The target was the nitrate reductase-like protein NarX from Veillonella.

Target sequence: MKDAQKIALIASFLLRYPDEQWYNELPEWREDAQSVGHPQLRQGLLEFFDYVEESDKKEFEDQYVRTFDFSQNTTMYLSTYELQGTGEQAEELVKFKAFFLENDYDLPKEMPDYIPALLELCAVIDDEKSKEIYDYCKPKLEYIRERFIEAKLPYAFLFDIILSVANGLEDGAR

Starting minibinder sequence: SLELYEKVFEKVKSMDKKELVANAGDLVSALEAEGEDTTLLVNFFEEVENSENEEEFKFAKDNALEHLAFRIARQKVRQ

A model of the two together, with the target as the first chain:
């Protein structure tokens, strides 16, 4: 598995709701992060795992809910963002749905613009198809990263890693 | 300290390139005086100094701010 695919899967996991099973799976996903070849992105992922493990479990879960469920500025659902040059939400949802269907991938239980589902899809399809999806998502991913920086949230760091993948890290540049 | 990191974050956020280059040494020194590892921050401030246009400046500054935000988050959980 290429580093880009592995990082996308790890980021997909890290962005999901931190329930009891999520915490039970953390050690295995940290093992996967240690196998990332890109040294700076590997270190960044490991530091995010450290942050999660240093955090009080209840407080981390509460932060997740406040960040992704209560704030429209940092939602996991990309069609929610009204950025210049984007279509109406319904048209964007059709486009996101098409990404799954065109790649013979089951639609997620969540809406098709859900970031963890899109990352999972990008990790399992070929590079040309994943690049198309990343290029479509990139302006909104950059917007969200800026919101995390302003809020002084550690997710800014994780989204920087995601954007490194989206910009084509295969040459090891960051 | 959390208070120092937050102060440094807000200062960096408000500065243009000329201000940031002029103040980088003082900001790093303040953190070092409290025993903080400033290696990455120094690297990001060097990228600010070496930026050749507004887009490169914004990218380097955002990397510095991202790093500071992460340090603030870690300080909060350790308190």
């Amino acid at each position: 598995m290429k580093d880009a695919q592995k990082i996308a899967l790890i980021a997909s996991f890290l962005l999901r709701y931190p329930d009891e099973q999520w915490y039970n799976e953390l050690p295995e996903w940290r093992e996967d992060a240690q196998s990332v070849g890109h040294p700076q992105l590997r270190q960044g992922l490991l530091e995010f795992f450290d942050y999660v493990e240093e955090s009080d479990k209840k407080e981390f879960e509460d932060q997740y809910v406040r960040t992704f469920d209560f704030s429209q500025n940092t939602t996991m659902y990309l069609s929610t963002y009204e950025l210049q040059g984007t279509g109406e939400q319904a048209e964007e949802l059709v486009k996101f749905k098409a990404f799954f269907l065109e790649n013979d991938y089951d639609l997620p239980k969540e809406m098709p613009d859900y970031i963890p589902a899109l990352l999972e899809l990008c990790a399992v399809i070929d590079d040309e198809k994943s690049k198309e999806i990343y290029d479509y998502c990139k302006p909104k991913l950059e917007y969200i990263r800026e919101r995390f920086i302003e809020a002084k949230l550690p997710y800014a760091f994780l989204f920087d890693i995601i954007l490194s993948v989206a910009n084509g890290l295969e040459d090891g540049a960051r | 300290s959390l208070e120092l990191y937050e102060k440094v974050f807000e200062k960096v956020k408000s500065m243009d390139k000329k201000e940031l280059v002029a103040n980088a040494g003082d900001l790093v020194s303040a953190l070092e005086a409290e025993g903080e590892d400033t290696t990455l921050l120094v690297n990001f401030f060097e990228e600010v100094e070496n930026s050749e246009n507004e887009e490169e400046f914004k990218f380097a500054k955002d990397n510095a701010l991202e790093h500071l935000a992460f340090r603030i988050a870690r300080q909060k959980v350790r308190q």

All structures and effects on binding described here came from computation, not from experiment.

The first candidate carried A73L, in binder helix 4, where alanine rested against target Y51 and P154. Predicted binding was reduced. The mutant could not be placed reliably on the target, but leucine was probably too large for such a close approach.

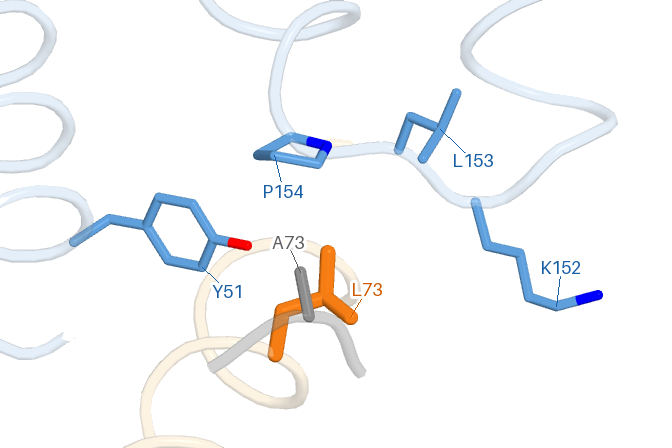
Binder mutation A73L, with the old side chain in gray, the new one in orange and target Y51, K152, L153 and P154 in blue. Here and below, any dashes link polar atoms that lie close in one sampled model; only those that persist from model to model count as bonds in the text.

F70S removed a ring on the same helix that lay against target E47, F48, Y51, P154 and F157. This candidate ranked worse than the starting design. Its contacts were uncertain, though serine presumably left this largely aromatic patch uncovered.

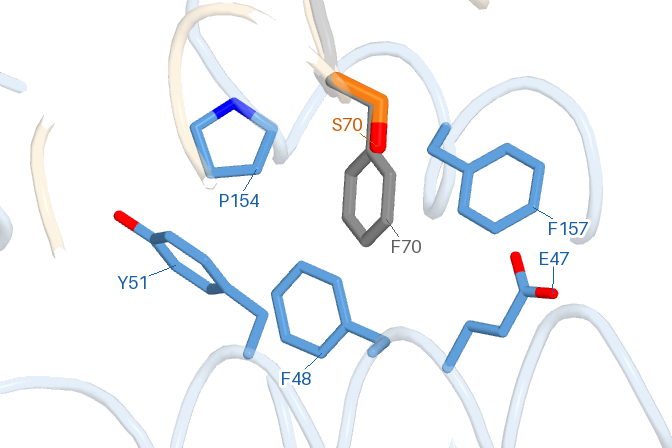
F70S overlaid on the earlier pose, with target F48, Y51 and F157.

Binder R74, also in helix 4, formed a salt bridge with target E54 and was next changed by R74P. Computed binding went down, and no dependable pose emerged. Proline cannot form that bridge, and it may also have distorted the helix.

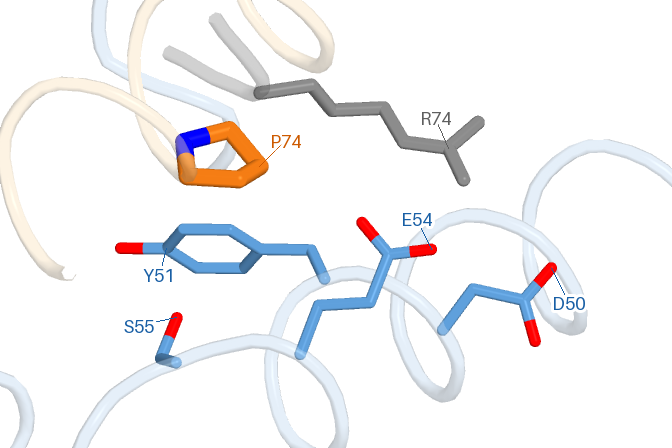
R74P beside target D50, Y51 and E54.

A73M put a long, flexible side chain in place of the alanine touching target Y51 and P154. The mutation was predicted to be deleterious, with no trustworthy pose. Taken with leucine, it suggested that space mattered more here than added hydrophobic surface.

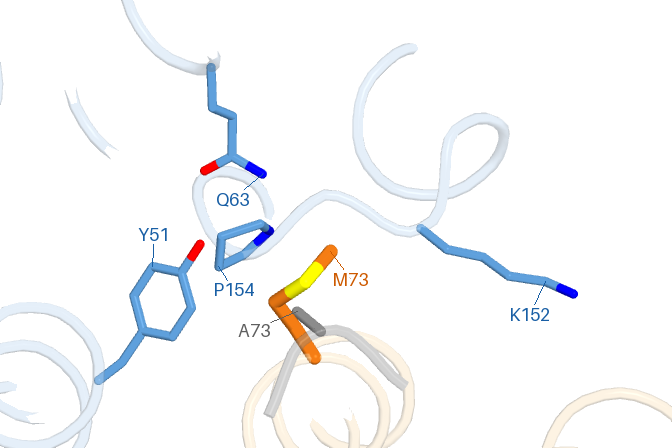
A73M near target Y51, K152 and P154.

F70Y added a hydroxyl to the binder ring seated among target F48, Y51 and F157. Predicted binding was weaker. The complex was too uncertain to interpret, but the hydroxyl may have lacked room or a hydrogen-bond partner.

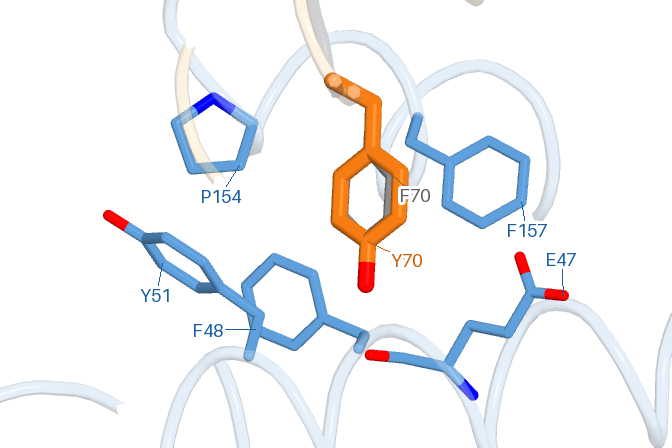
F70Y superimposed on the earlier pose, among target F48, Y51 and F157.

E66W replaced a helix 4 glutamate that formed a salt bridge with target R145, lay against I149, A156 and F157, and sat close to the like charge of D160. The candidate ranked worse and had no reliable placement. Tryptophan removed the repulsion, but was plausibly too bulky.

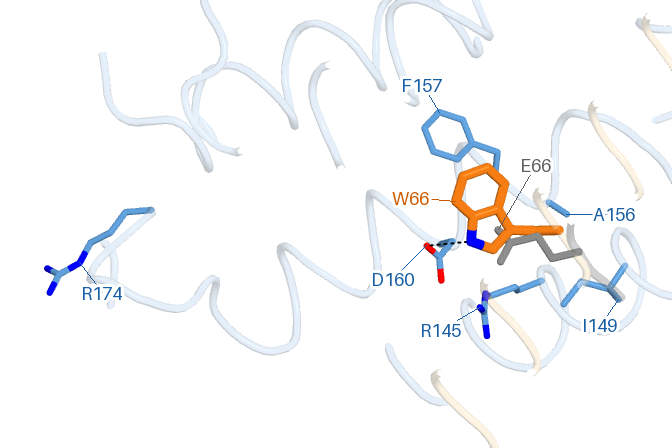
E66W with target R145, I149, F157 and D160.

E66P exchanged the same glutamate, between target R145 and D160, for proline. This candidate ranked far better and became the template, the design on which further mutations were made. Proline nestled against target R145, I149, A156, F157 and D160. Elsewhere, binder L40 gained contact with target Q40 and Q43, while binder D37 approached the like charge of target E47. Target E146 lost both its salt bridge to binder K58 and its unfavorable proximity to binder D62, and binder N63 lost its hydrogen bond to target R145. A compact, uncharged residue probably suited this partly hydrophobic site enough to outweigh the lost bonds and proline's usual cost in a helix.

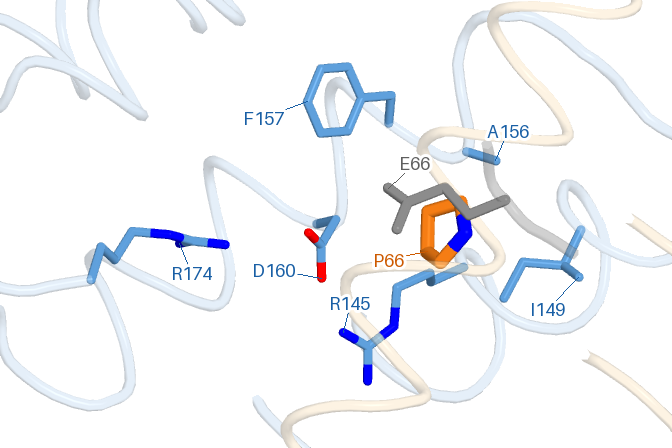
E66P facing target R145, I149, A156, F157 and D160.

In the new template, binder R74 paired with target D50 and E54 and leaned on Y51. With R74L, computed binding went down sharply and the pose became unreliable. Leucine favors helices, so the likely cause was the loss of arginine's charge and reach.

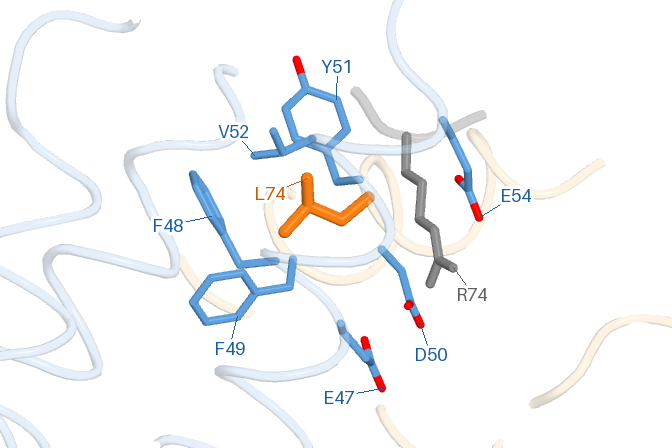
R74L overlaid on the template's pose, with target D50, Y51 and E54.

N63S shortened a helix 4 asparagine that only grazed target D160. The candidate ranked far worse and could not be positioned with confidence. So marginal a contact did not explain so large an effect.

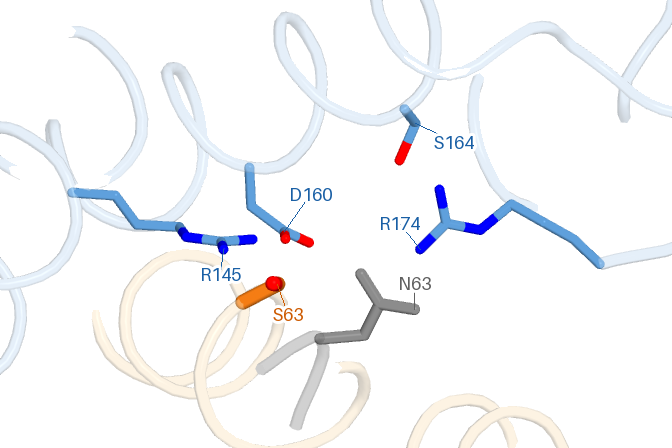
N63S superimposed on the template's pose, near target R145, D160 and R174.

In binder helix 3, N43L altered an asparagine lying against target Q40. Predicted binding was much weaker, with no clear pose. A polar side chain may be preferred beside that glutamine, although the contact hardly accounted for the size of the loss.

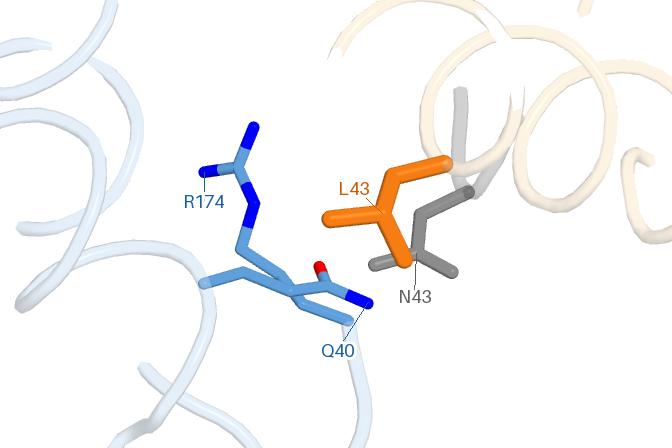
N43L laid onto the template's pose, with target Q40 and R174.

R74P was then made in the P66 template, where the arginine engaged target D50, Y51 and E54. It was predicted to be strongly deleterious. New contacts could not be assigned, but as with leucine, the missing salt bridges offered the simplest explanation.

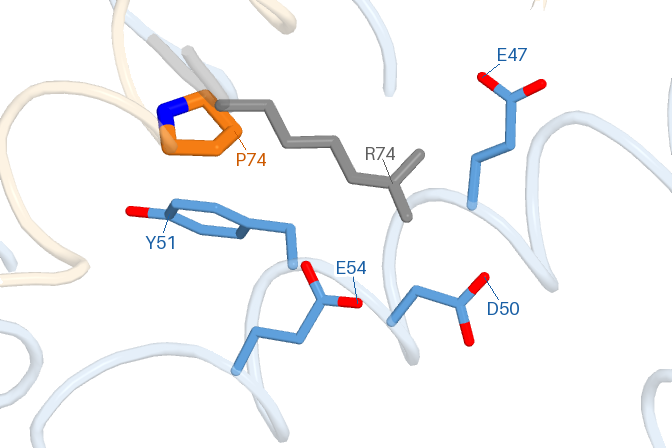
R74P alongside target E47, D50, Y51 and E54.

P66A replaced the proline touching target R145, I149, A156, F157 and D160. Predicted binding was improved, and this candidate became the template. Alanine kept those contacts except R145. Binder D62 again touched target I149, while binder N63 regained its hydrogen bond to target R145 and settled against D160. Alanine probably retained the advantage of a small, neutral side chain while allowing a more regular helix.

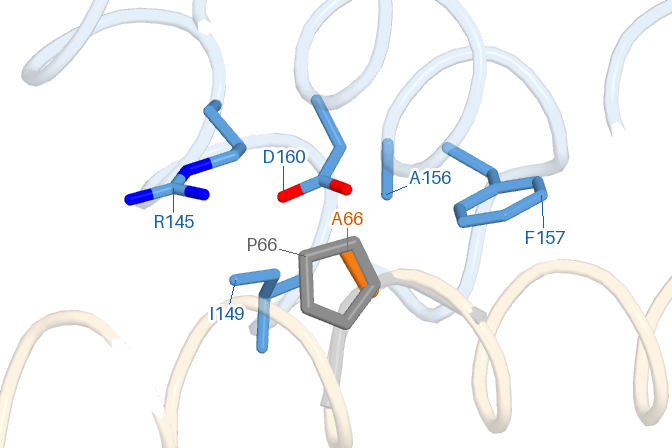
P66A with target I149, A156, F157 and D160.

L40R introduced a charge in helix 3, where leucine contacted target Q40, Q43 and F157. Computed binding went down. Arginine still touched F157, hydrogen-bonded to the Q40 backbone and formed a salt bridge with target E47, whose repulsion with binder D37 disappeared. However, D37 lost its hydrogen bond to target Q43, and binder F44 lost contact with target F157. The new polar interactions apparently did not repay the disturbed packing.

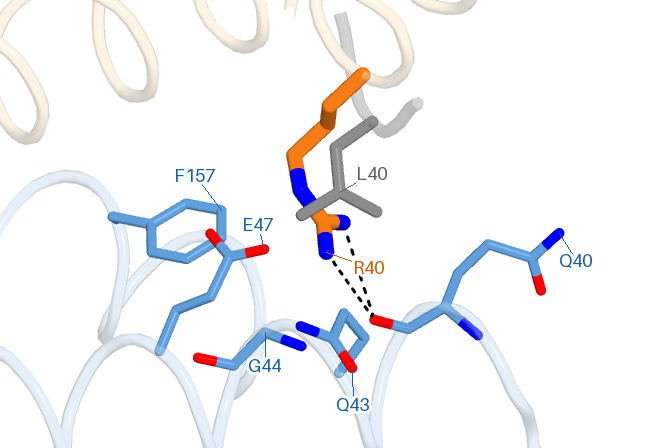
L40R near target Q40, Q43, E47 and F157.

F70D put a carboxylate in place of the ring contacting target E47, F48, Y51, P154 and F157. Predicted binding was greatly reduced, leaving no credible pose. Aspartate likely both gave up the hydrophobic packing and repelled target E47.

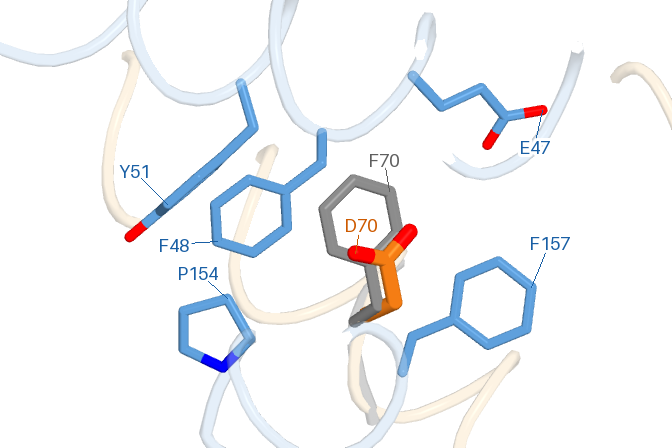
F70D overlaid on the template's pose, among target E47, F48, Y51 and F157.

The binder's own E47, in helix 3, just brushed target R174, and E47Q removed its charge. The mutation was predicted to be neutral and was not kept. Glutamine made no persistent target contact, while binder K13 gained a salt bridge to target E150. Position 47 seemed to contribute little in this template.

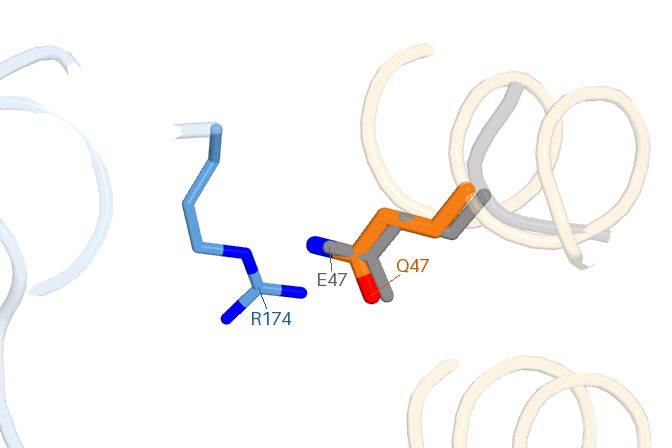
Binder E47Q beside target R174.

N63S was next made in the A66 template, where the asparagine hydrogen-bonded to target R145 and rested on D160. Computed binding went up, making this the new template. Serine formed hydrogen bonds with target R145, D160 and R174, although binder A66 no longer touched D160. The same mutation had ranked far worse alongside P66, so residue 66 probably influenced whether the short serine could reach these charged partners.

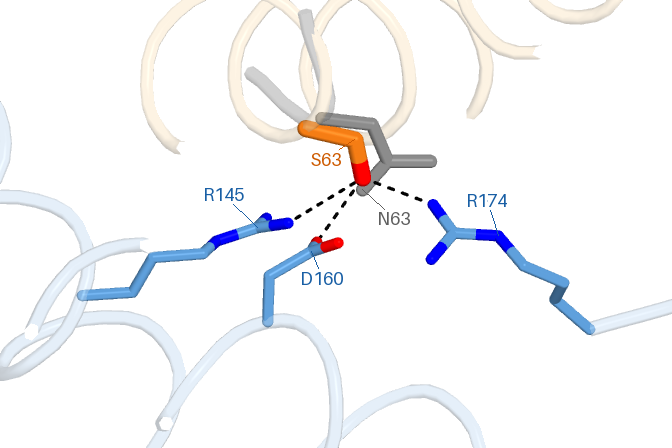
N63S with target R145, D160 and R174.

F70R substituted arginine for the ring lying on target E47, F48, Y51, P154 and F157. The candidate ranked worse. Arginine formed a salt bridge with target E47, hydrogen-bonded to the G44 backbone and still touched P154 and F157, but not F48 or Y51. Target Y51 also traded its contact with binder R74 for one with A73, and binder A66 lost contact with target R145. Polar bonds seemed a poor substitute for phenylalanine's fit among the target's rings.

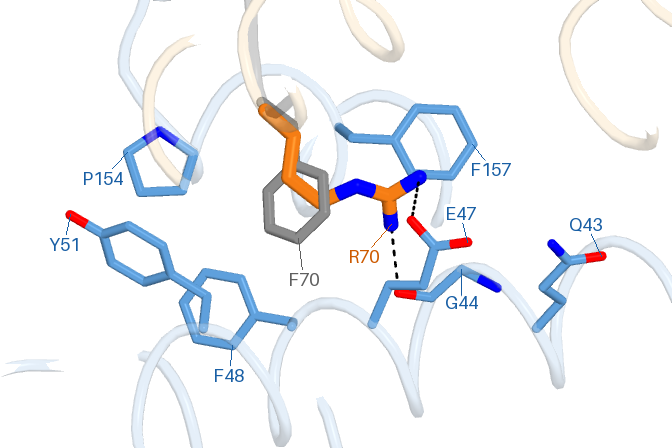
F70R among target G44, E47, F48, Y51 and F157.

F9I changed a helix 1 phenylalanine that lay against target I149 and K152. Predicted binding was essentially unchanged, and the template was retained. Isoleucine only skimmed K152, but binder E6 gained a salt bridge to that lysine and binder F59 reached target N167. These gains may have offset the lost packing.

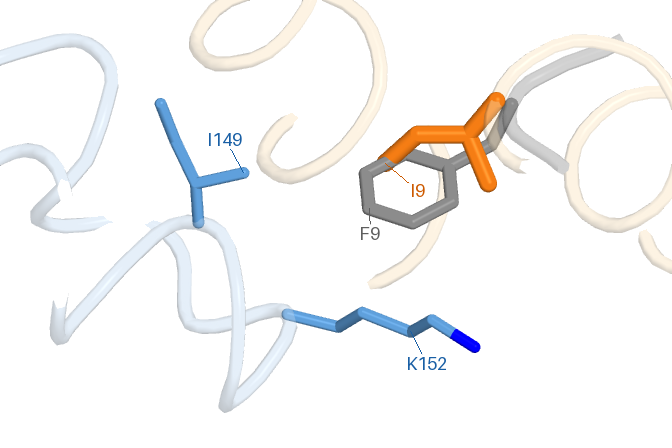
F9I next to target I149 and K152.

The best candidate overall carried N63S and E66A, and ranked far better than the starting design.

Its sequence: SLELYEKVFEKVKSMDKKELVANAGDLVSALEAEGEDTTLLVNFFEEVENSENEEEFKFAKDSALAHLAFRIARQKVRQ

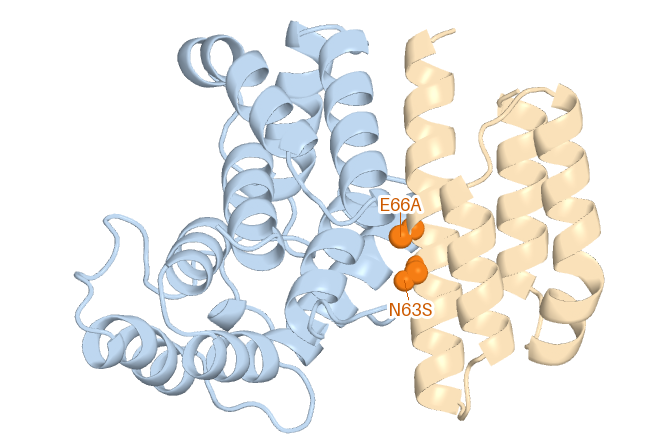
The whole final complex, with the target in pale blue, the binder in pale orange and the changed side chains, S63 and A66, as orange spheres.

The predictions favored an interface carried mainly by binder helix 4. Position 70 did best with phenylalanine against target F48, Y51, P154 and F157, and position 74 with arginine facing target D50 and E54. Small, uncharged residues suited the close approaches, with alanine preferred at 66, against target I149, A156 and F157, and at 73, against target P154. Serine at 63 was favored beside target R145, D160 and R174 when residue 66 was alanine, but not when it was proline. In helix 3, L40 and N43 were worth keeping near target Q40, whereas binder positions 9 and 47 tolerated the mutations tried.

The predictions argued against bulky side chains at binder positions 66 and 73, an acidic residue at 66, polar or charged groups at 70, arginine at 40, leucine at 43 and loss of the positive charge at 74.